# Fitting a helical minibinder to an ArsR family regulator

A phenylalanine projects from one helix of our target, an ArsR family transcriptional regulator, and offers its ring to an 86-residue minibinder. Around it lies a largely hydrophobic surface bordered by histidines and charged residues.

Target sequence: MMVKAEDKCEVWAVDEEKVLKAKKGLPPDEAFTVLSETFGALADSNRAKILHSLLNQELCVCDIACVVGISESAISQHLRILRTLRLVKQRKQGRMMYYSLNDNHIRQLLEICLEHTKHP

Starting binder: NNDKNLTEAERAAALILMFALAALMLRYRDMAREEKAKGKKLSPTNRQILEWLMAFTEQVIADYPSFKKAIKVLREIMKESREALG

That ring is Phe39, and it initially meets Ile16, Leu17 and Ala20 on binder helix 1. Binder helix 2 lies near target Pro28 and Ala31, and helix 3 runs past target His105 and Ile112. Each candidate is compared with the working design, the best one so far. All structures and binding outcomes here are predicted, not measured.

## 1. Gln48Tyr

With Gln48Tyr, predicted binding drops. On helix 2, the glutamine rests against target Pro28, and tyrosine reaches Pro27 as well. Aromatic rings often suit prolines, so the contacts do not explain the loss. Gln48 stays.

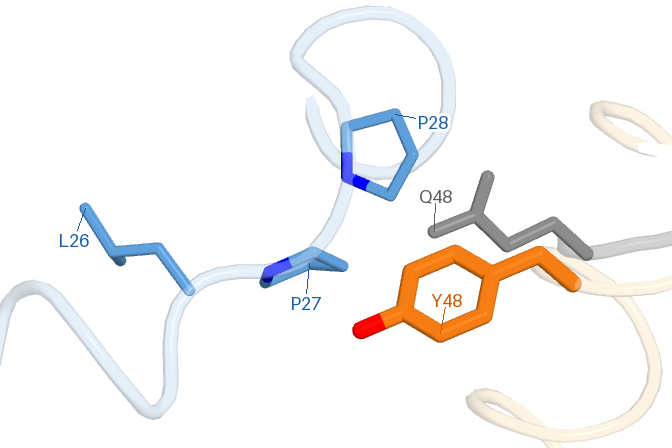
Gln48Tyr beside target Pro27 and Pro28, with the old side chain gray, the new one orange and target residues blue. Throughout, dashed lines are the polar contacts of just the one model drawn; the text goes by what most predictions agree on, which may be fewer bonds.

## 2. Leu26Met and Thr45Glu

Leu26Met with Thr45Glu greatly weakens predicted affinity and is set aside. On helix 1, Leu26 meets target Asp103, His105 and Ile106. Methionine loses His105, which binder Glu76 and Glu80 now contact. On helix 2, position 45 gives up its faint contact with target Glu30. Leucine's branched shape may fit better, but neither mutation is tested alone.

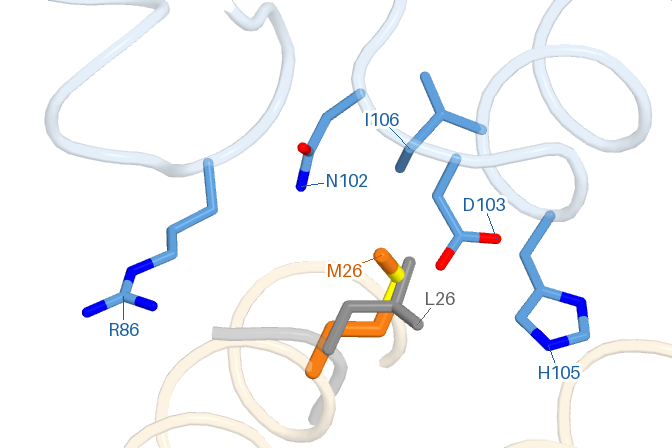
Leu26Met near target Asp103, His105 and Ile106.

## 3. Leu17Ile

Between the working design and the Leu17Ile candidate, neither is the clearly better predicted binder. Both isomers lie against target Phe39, suggesting that this helix 1 position tolerates either branching pattern. Leu17 remains.

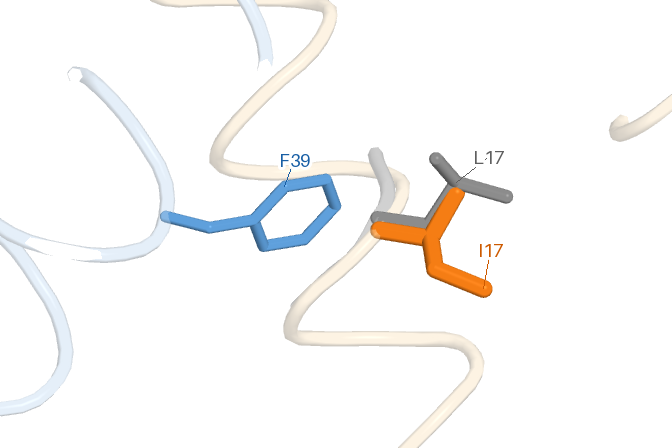
Leu17Ile beside target Phe39.

## 4. Ile16Met

Introducing Ile16Met increases predicted affinity. Methionine keeps the contact with target Phe39 and extends to Leu42, plausibly because its longer, flexible chain can follow the hydrophobic surface. Binder Asp30 also gains a hydrogen bond to target Asn102. This candidate becomes the working design.

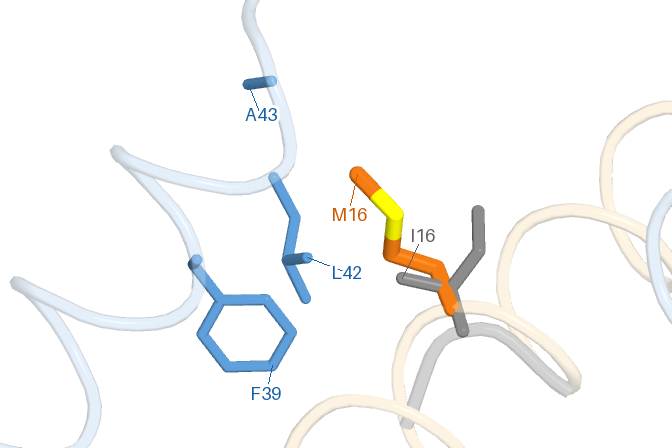
Ile16Met with target Phe39, Leu42 and Ala43.

## 5. Phe19Trp

Once Phe19Trp is made, the modelled interaction is weakened. Phe19, on helix 1, sits among target Leu42, Leu109 and Leu110. Tryptophan adds Leu87, Ile106 and Cys113 but loses Leu109, which binder Ala22 now meets. The larger ring may crowd this patch despite reaching more of it, and it is not kept.

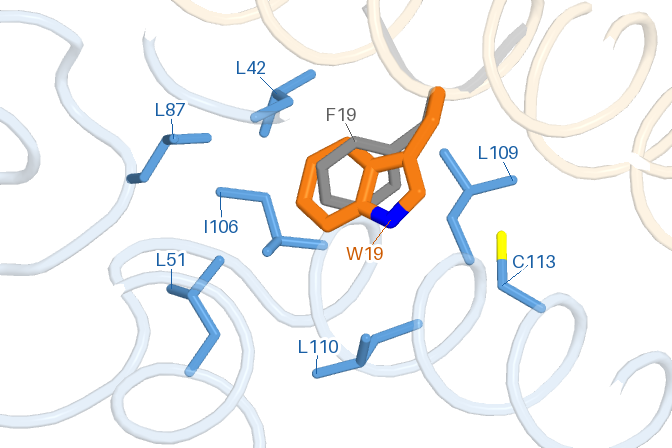
Phe19Trp among target Leu42, Leu87, Leu109 and Leu110.

## 6. Phe19Leu and Glu76Ser

Given Phe19Leu and Glu76Ser, predicted binding stays about level. Leucine retains target Leu42 and Leu109 but loses Leu110. On helix 3, serine hydrogen-bonds to target His105, which glutamate only grazed, while binder Asp30 loses its bond to target Asn102. Gains and losses may cancel, and the working design stands.

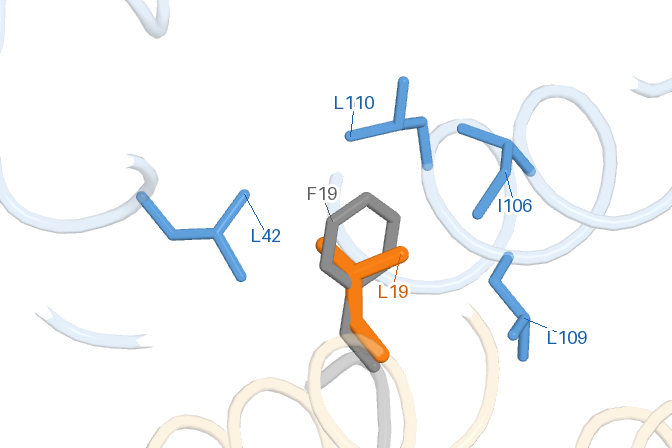
Phe19Leu near target Leu42, Leu109 and Leu110.

## 7. Ala20Thr and Leu24Ala

Ala20Thr with Leu24Ala improves predicted affinity, and both helix 1 mutations are kept. Threonine adds target Thr38 to the existing Phe39 contact. Ala24 largely withdraws from target Val34, Leu35 and Thr38.

Nearby, binder Arg27 gains a salt bridge to target Glu37, and binder Tyr28 settles against target Val34. Binder Thr45 shifts from target Pro28 to Glu30. Removing bulk may let the helices seat differently, though the credit belongs to the pair.

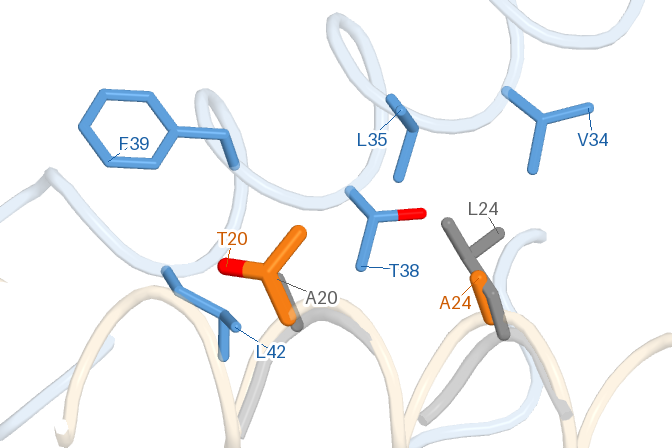
Ala20Thr and Leu24Ala facing target Val34, Leu35, Thr38 and Phe39.

## 8. Phe19Ile and Ala22Trp

Comparing the Phe19Ile, Ala22Trp candidate with the working design, prediction strongly favors keeping the working design. Isoleucine holds target Leu109 and Cys113 but loses Leu42, Ile106 and Leu110. A turn along helix 1, Ala22 only brushed target Leu109, whereas tryptophan presses on His105, Ile106 and Leu109. Binder Ile77 loses target His105, perhaps displaced by the new ring.

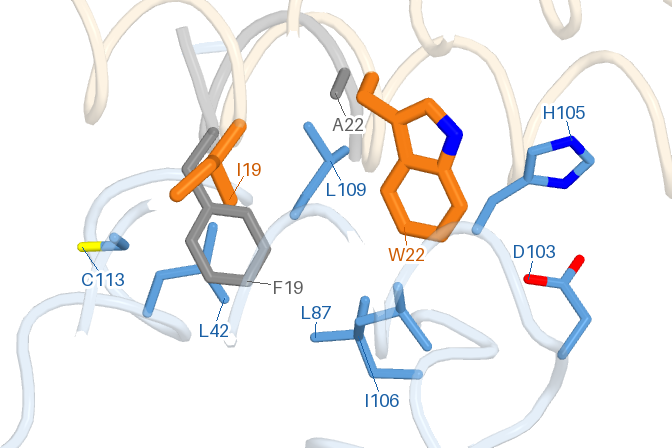
Phe19Ile and Ala22Trp near target Leu42, His105, Ile106 and Leu109.

## 9. Thr20Tyr and Leu26Gln

Introducing Thr20Tyr and Leu26Gln sharply decreases predicted affinity, so neither is kept. The binder cannot be placed reliably, leaving the new contacts unknown. Tyrosine may be too large beside target Thr38 and Phe39, and glutamine too polar against Ile106.

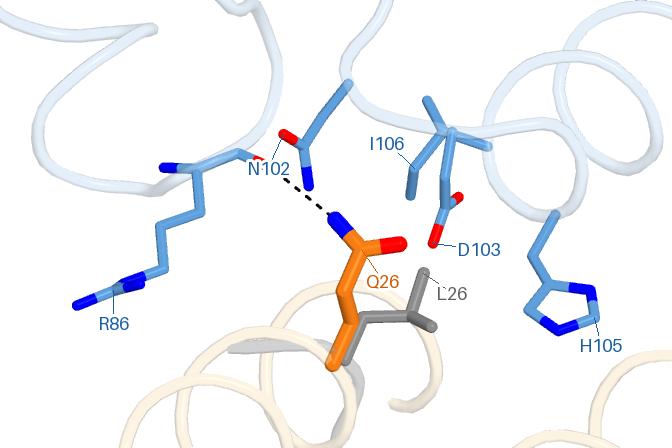
Leu26Gln with target Asp103, His105 and Ile106.

## 10. Thr20Leu and Glu76Asp

Once Thr20Leu and Glu76Asp are made, the modelled interaction is severely undermined. Leu20 reaches beyond target Thr38 and Phe39 to Leu42, while binder Met16 loses both Phe39 and Leu42. The two side chains may compete for space. The shorter Asp76 also loses the hydrogen bond that Glu76 makes to target His105 in the working design. The pair is discarded.

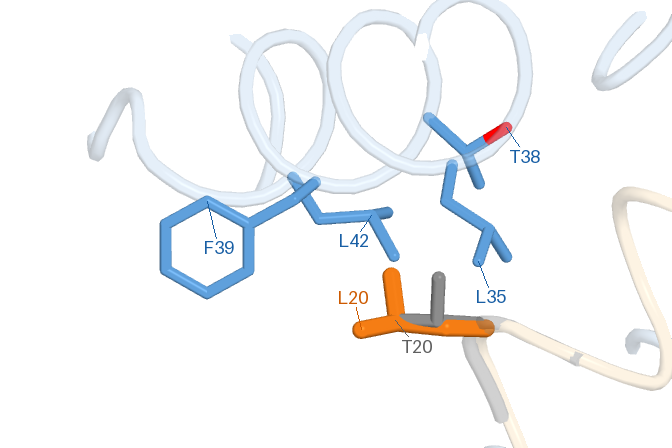
Thr20Leu against target Thr38, Phe39 and Leu42.

## 11. Phe19Leu and Ala22Gly

With Phe19Leu and Ala22Gly, predicted binding rises, and both enter the working design. Leucine releases target Ile106 but retains Leu42, Leu109, Leu110 and Cys113. Glycine, like alanine, only skims target Leu109, and binder Ala70 gains contact with target Ile112. Smaller side chains may allow a closer approach. Phe19Leu was also part of a neutral pair in candidate 6, so it cannot take the credit alone.

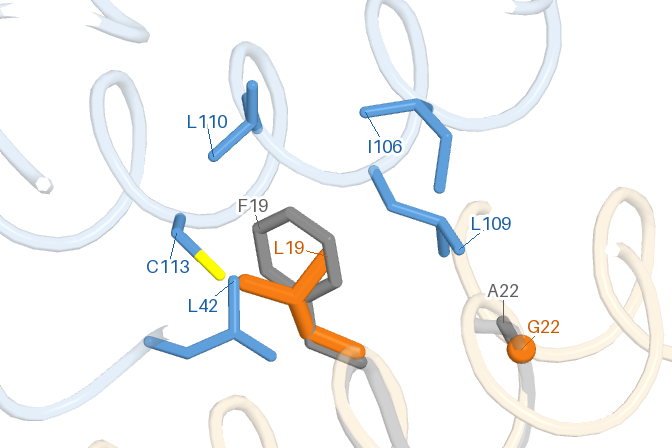
Phe19Leu and Ala22Gly near target Leu42, Leu109 and Cys113.

## 12. Thr45Glu and Gln48Glu

Thr45Glu with Gln48Glu leaves predicted affinity about as it is. Position 45 loses target Glu30, possibly through charge repulsion, while position 48 still rests on target Pro28. Neither is adopted. This tolerance hints that Leu26Met was the costlier mutation in candidate 2.

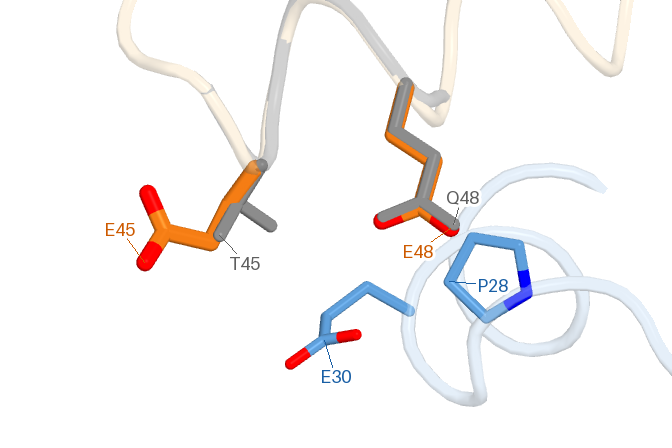
Thr45Glu and Gln48Glu beside target Pro28 and Glu30.

## 13. Leu15Val and Met18Phe

Between the working design and the Leu15Val, Met18Phe candidate, prediction finds no clear winner. On helix 1, valine preserves leucine's contacts with target Cys113 and His116, and position 18 hardly reaches target Leu109 with either side chain. Binder Glu76 regains its hydrogen bond to target His105, without evident net benefit. The working design is unchanged.

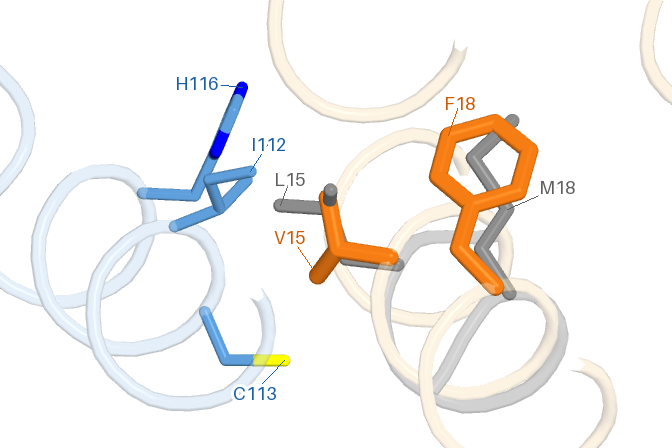
Leu15Val and Met18Phe with target Ile112, Cys113 and His116.

## 14. Tyr28Arg and Phe56Leu

Introducing Tyr28Arg and Phe56Leu decreases predicted affinity, so both are dropped. Arginine gives up most of tyrosine's contact with target Val34, while position 56 on helix 2 stays at the fringe of target Leu35. Binder Arg27 comes close to target Arg86, and binder Thr45 loses target Glu30. Poorer packing and repulsion between positive charges could both contribute.

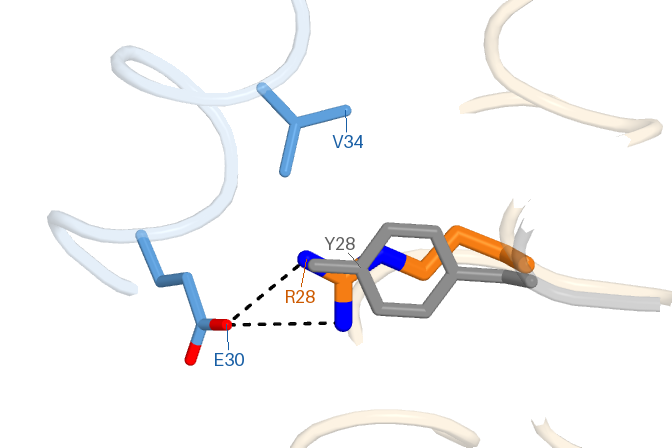
Tyr28Arg near target Glu30 and Val34.

## 15. Met16Leu and Ile77Asp

Once Met16Leu and Ile77Asp are made, the predicted interaction is much weaker, with no trustworthy bound arrangement. In the working design, which stays, Met16 spans target Phe39, Leu42 and Ala43, and Ile77 on helix 3 lies against target His105. Shortening the first or charging the second could be responsible.

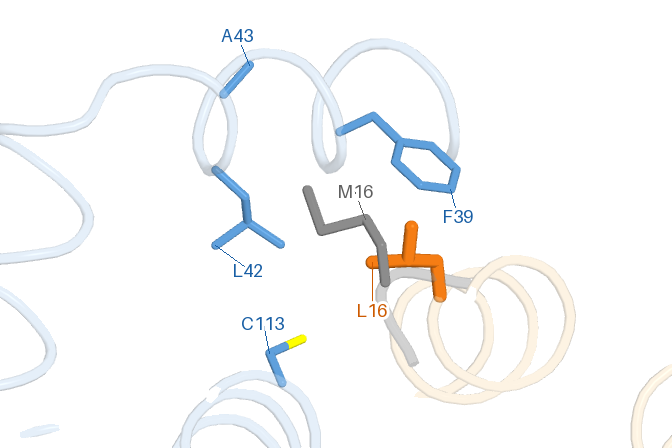
Met16Leu with target Phe39, Leu42 and Ala43.

## 16. Ile49Trp

Given Ile49Trp, predicted binding falls. On helix 2, tryptophan keeps target Glu30 and Ala31 and adds Pro28, but binder Thr45 loses its contact with Glu30. The ring may disturb its neighbors, and Ile49 is retained.

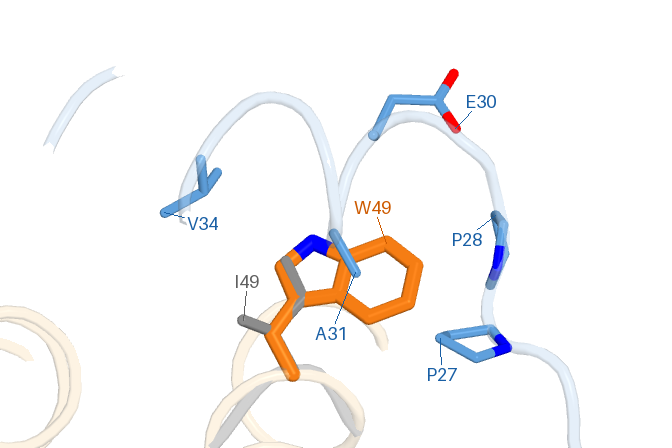
Ile49Trp beside target Pro28, Glu30 and Ala31.

## 17. Glu8Ala and Phe56Tyr

Glu8Ala with Phe56Tyr leaves predicted affinity essentially unchanged. Near the start of helix 1, position 8 trades contact with target Pro120 for a glancing touch on His116. Position 56 loses its marginal contact with target Leu35. Both positions appear peripheral, and neither mutation is carried forward.

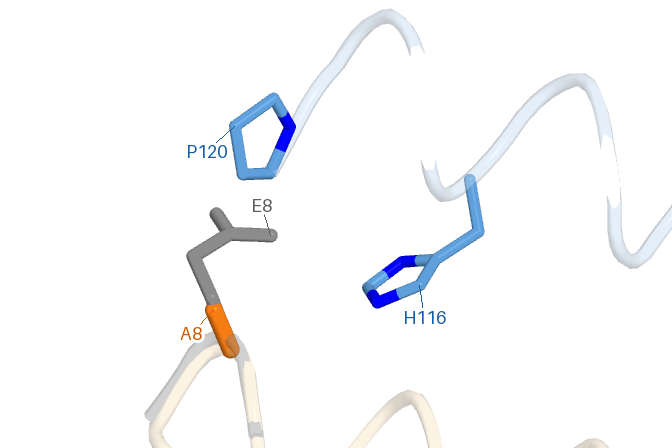
Glu8Ala near target His116 and Pro120.

## 18. Thr20Trp

Of the working design and the Thr20Trp candidate, the working design is by far the better predicted binder and is retained. Tryptophan keeps target Thr38 and Phe39, adds Leu35 and hydrogen-bonds to its backbone. However, binder Met16 loses target Phe39 and Leu42, and binder Ala70 loses target Ile112. As in candidate 10, bulk at position 20 seems to displace Met16, and here a single mutation is enough.

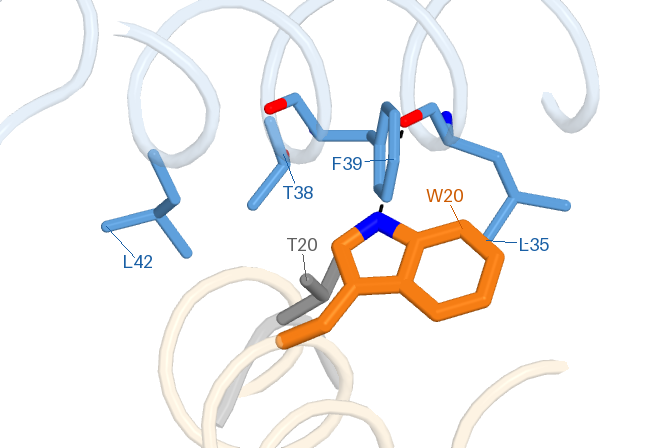
Thr20Trp against target Leu35, Thr38, Phe39 and Leu42.

## What this target wants from a binder

The best design overall is candidate 11, which carries Ile16Met, Phe19Leu, Ala20Thr, Ala22Gly and Leu24Ala. It is predicted to bind far better than the start, and its interface is modelled with confidence.

Final binder: NNDKNLTEAERAAALMLMLTLGAAMLRYRDMAREEKAKGKKLSPTNRQILEWLMAFTEQVIADYPSFKKAIKVLREIMKESREALG

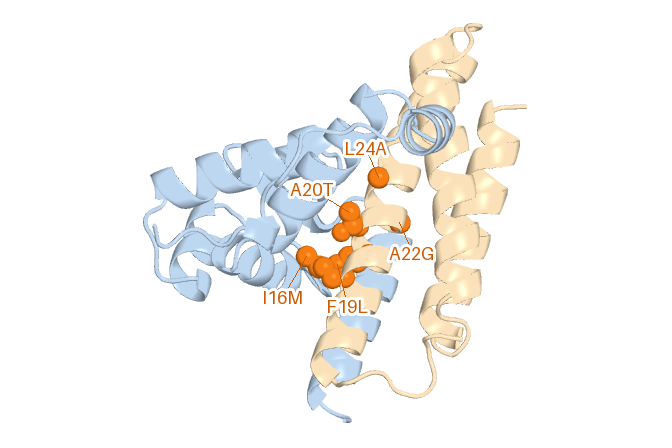
The final complex, with the target pale blue, the binder pale orange and side chains that differ from the start as orange spheres.

The predictions favor an interface centered on binder helix 1, with flexible methionine at position 16 against target Phe39 and Leu42, and moderately sized leucines at 19 and 26. They favor small residues in between: threonine at 20 together with alanine at 24, and glycine at 22 together with Leu19.

Around this center, the favored design keeps hydrophobic contacts from Tyr28, Ile49 and Ile77 to target Val34, Ala31 and His105, respectively. Its Arg27, Arg29 and Glu34 form modelled salt bridges to target Glu37, Asp103 and Arg86, though no candidate mutates them.

The predictions disfavor tryptophan at 19, 20 or 49. Paired mutations also caution against other large residues at 20, bulk at 22, replacing Leu26, and charge at 28 or 77. A side chain that touches more of this target can still lower predicted binding, especially when its neighbors lose their own contacts.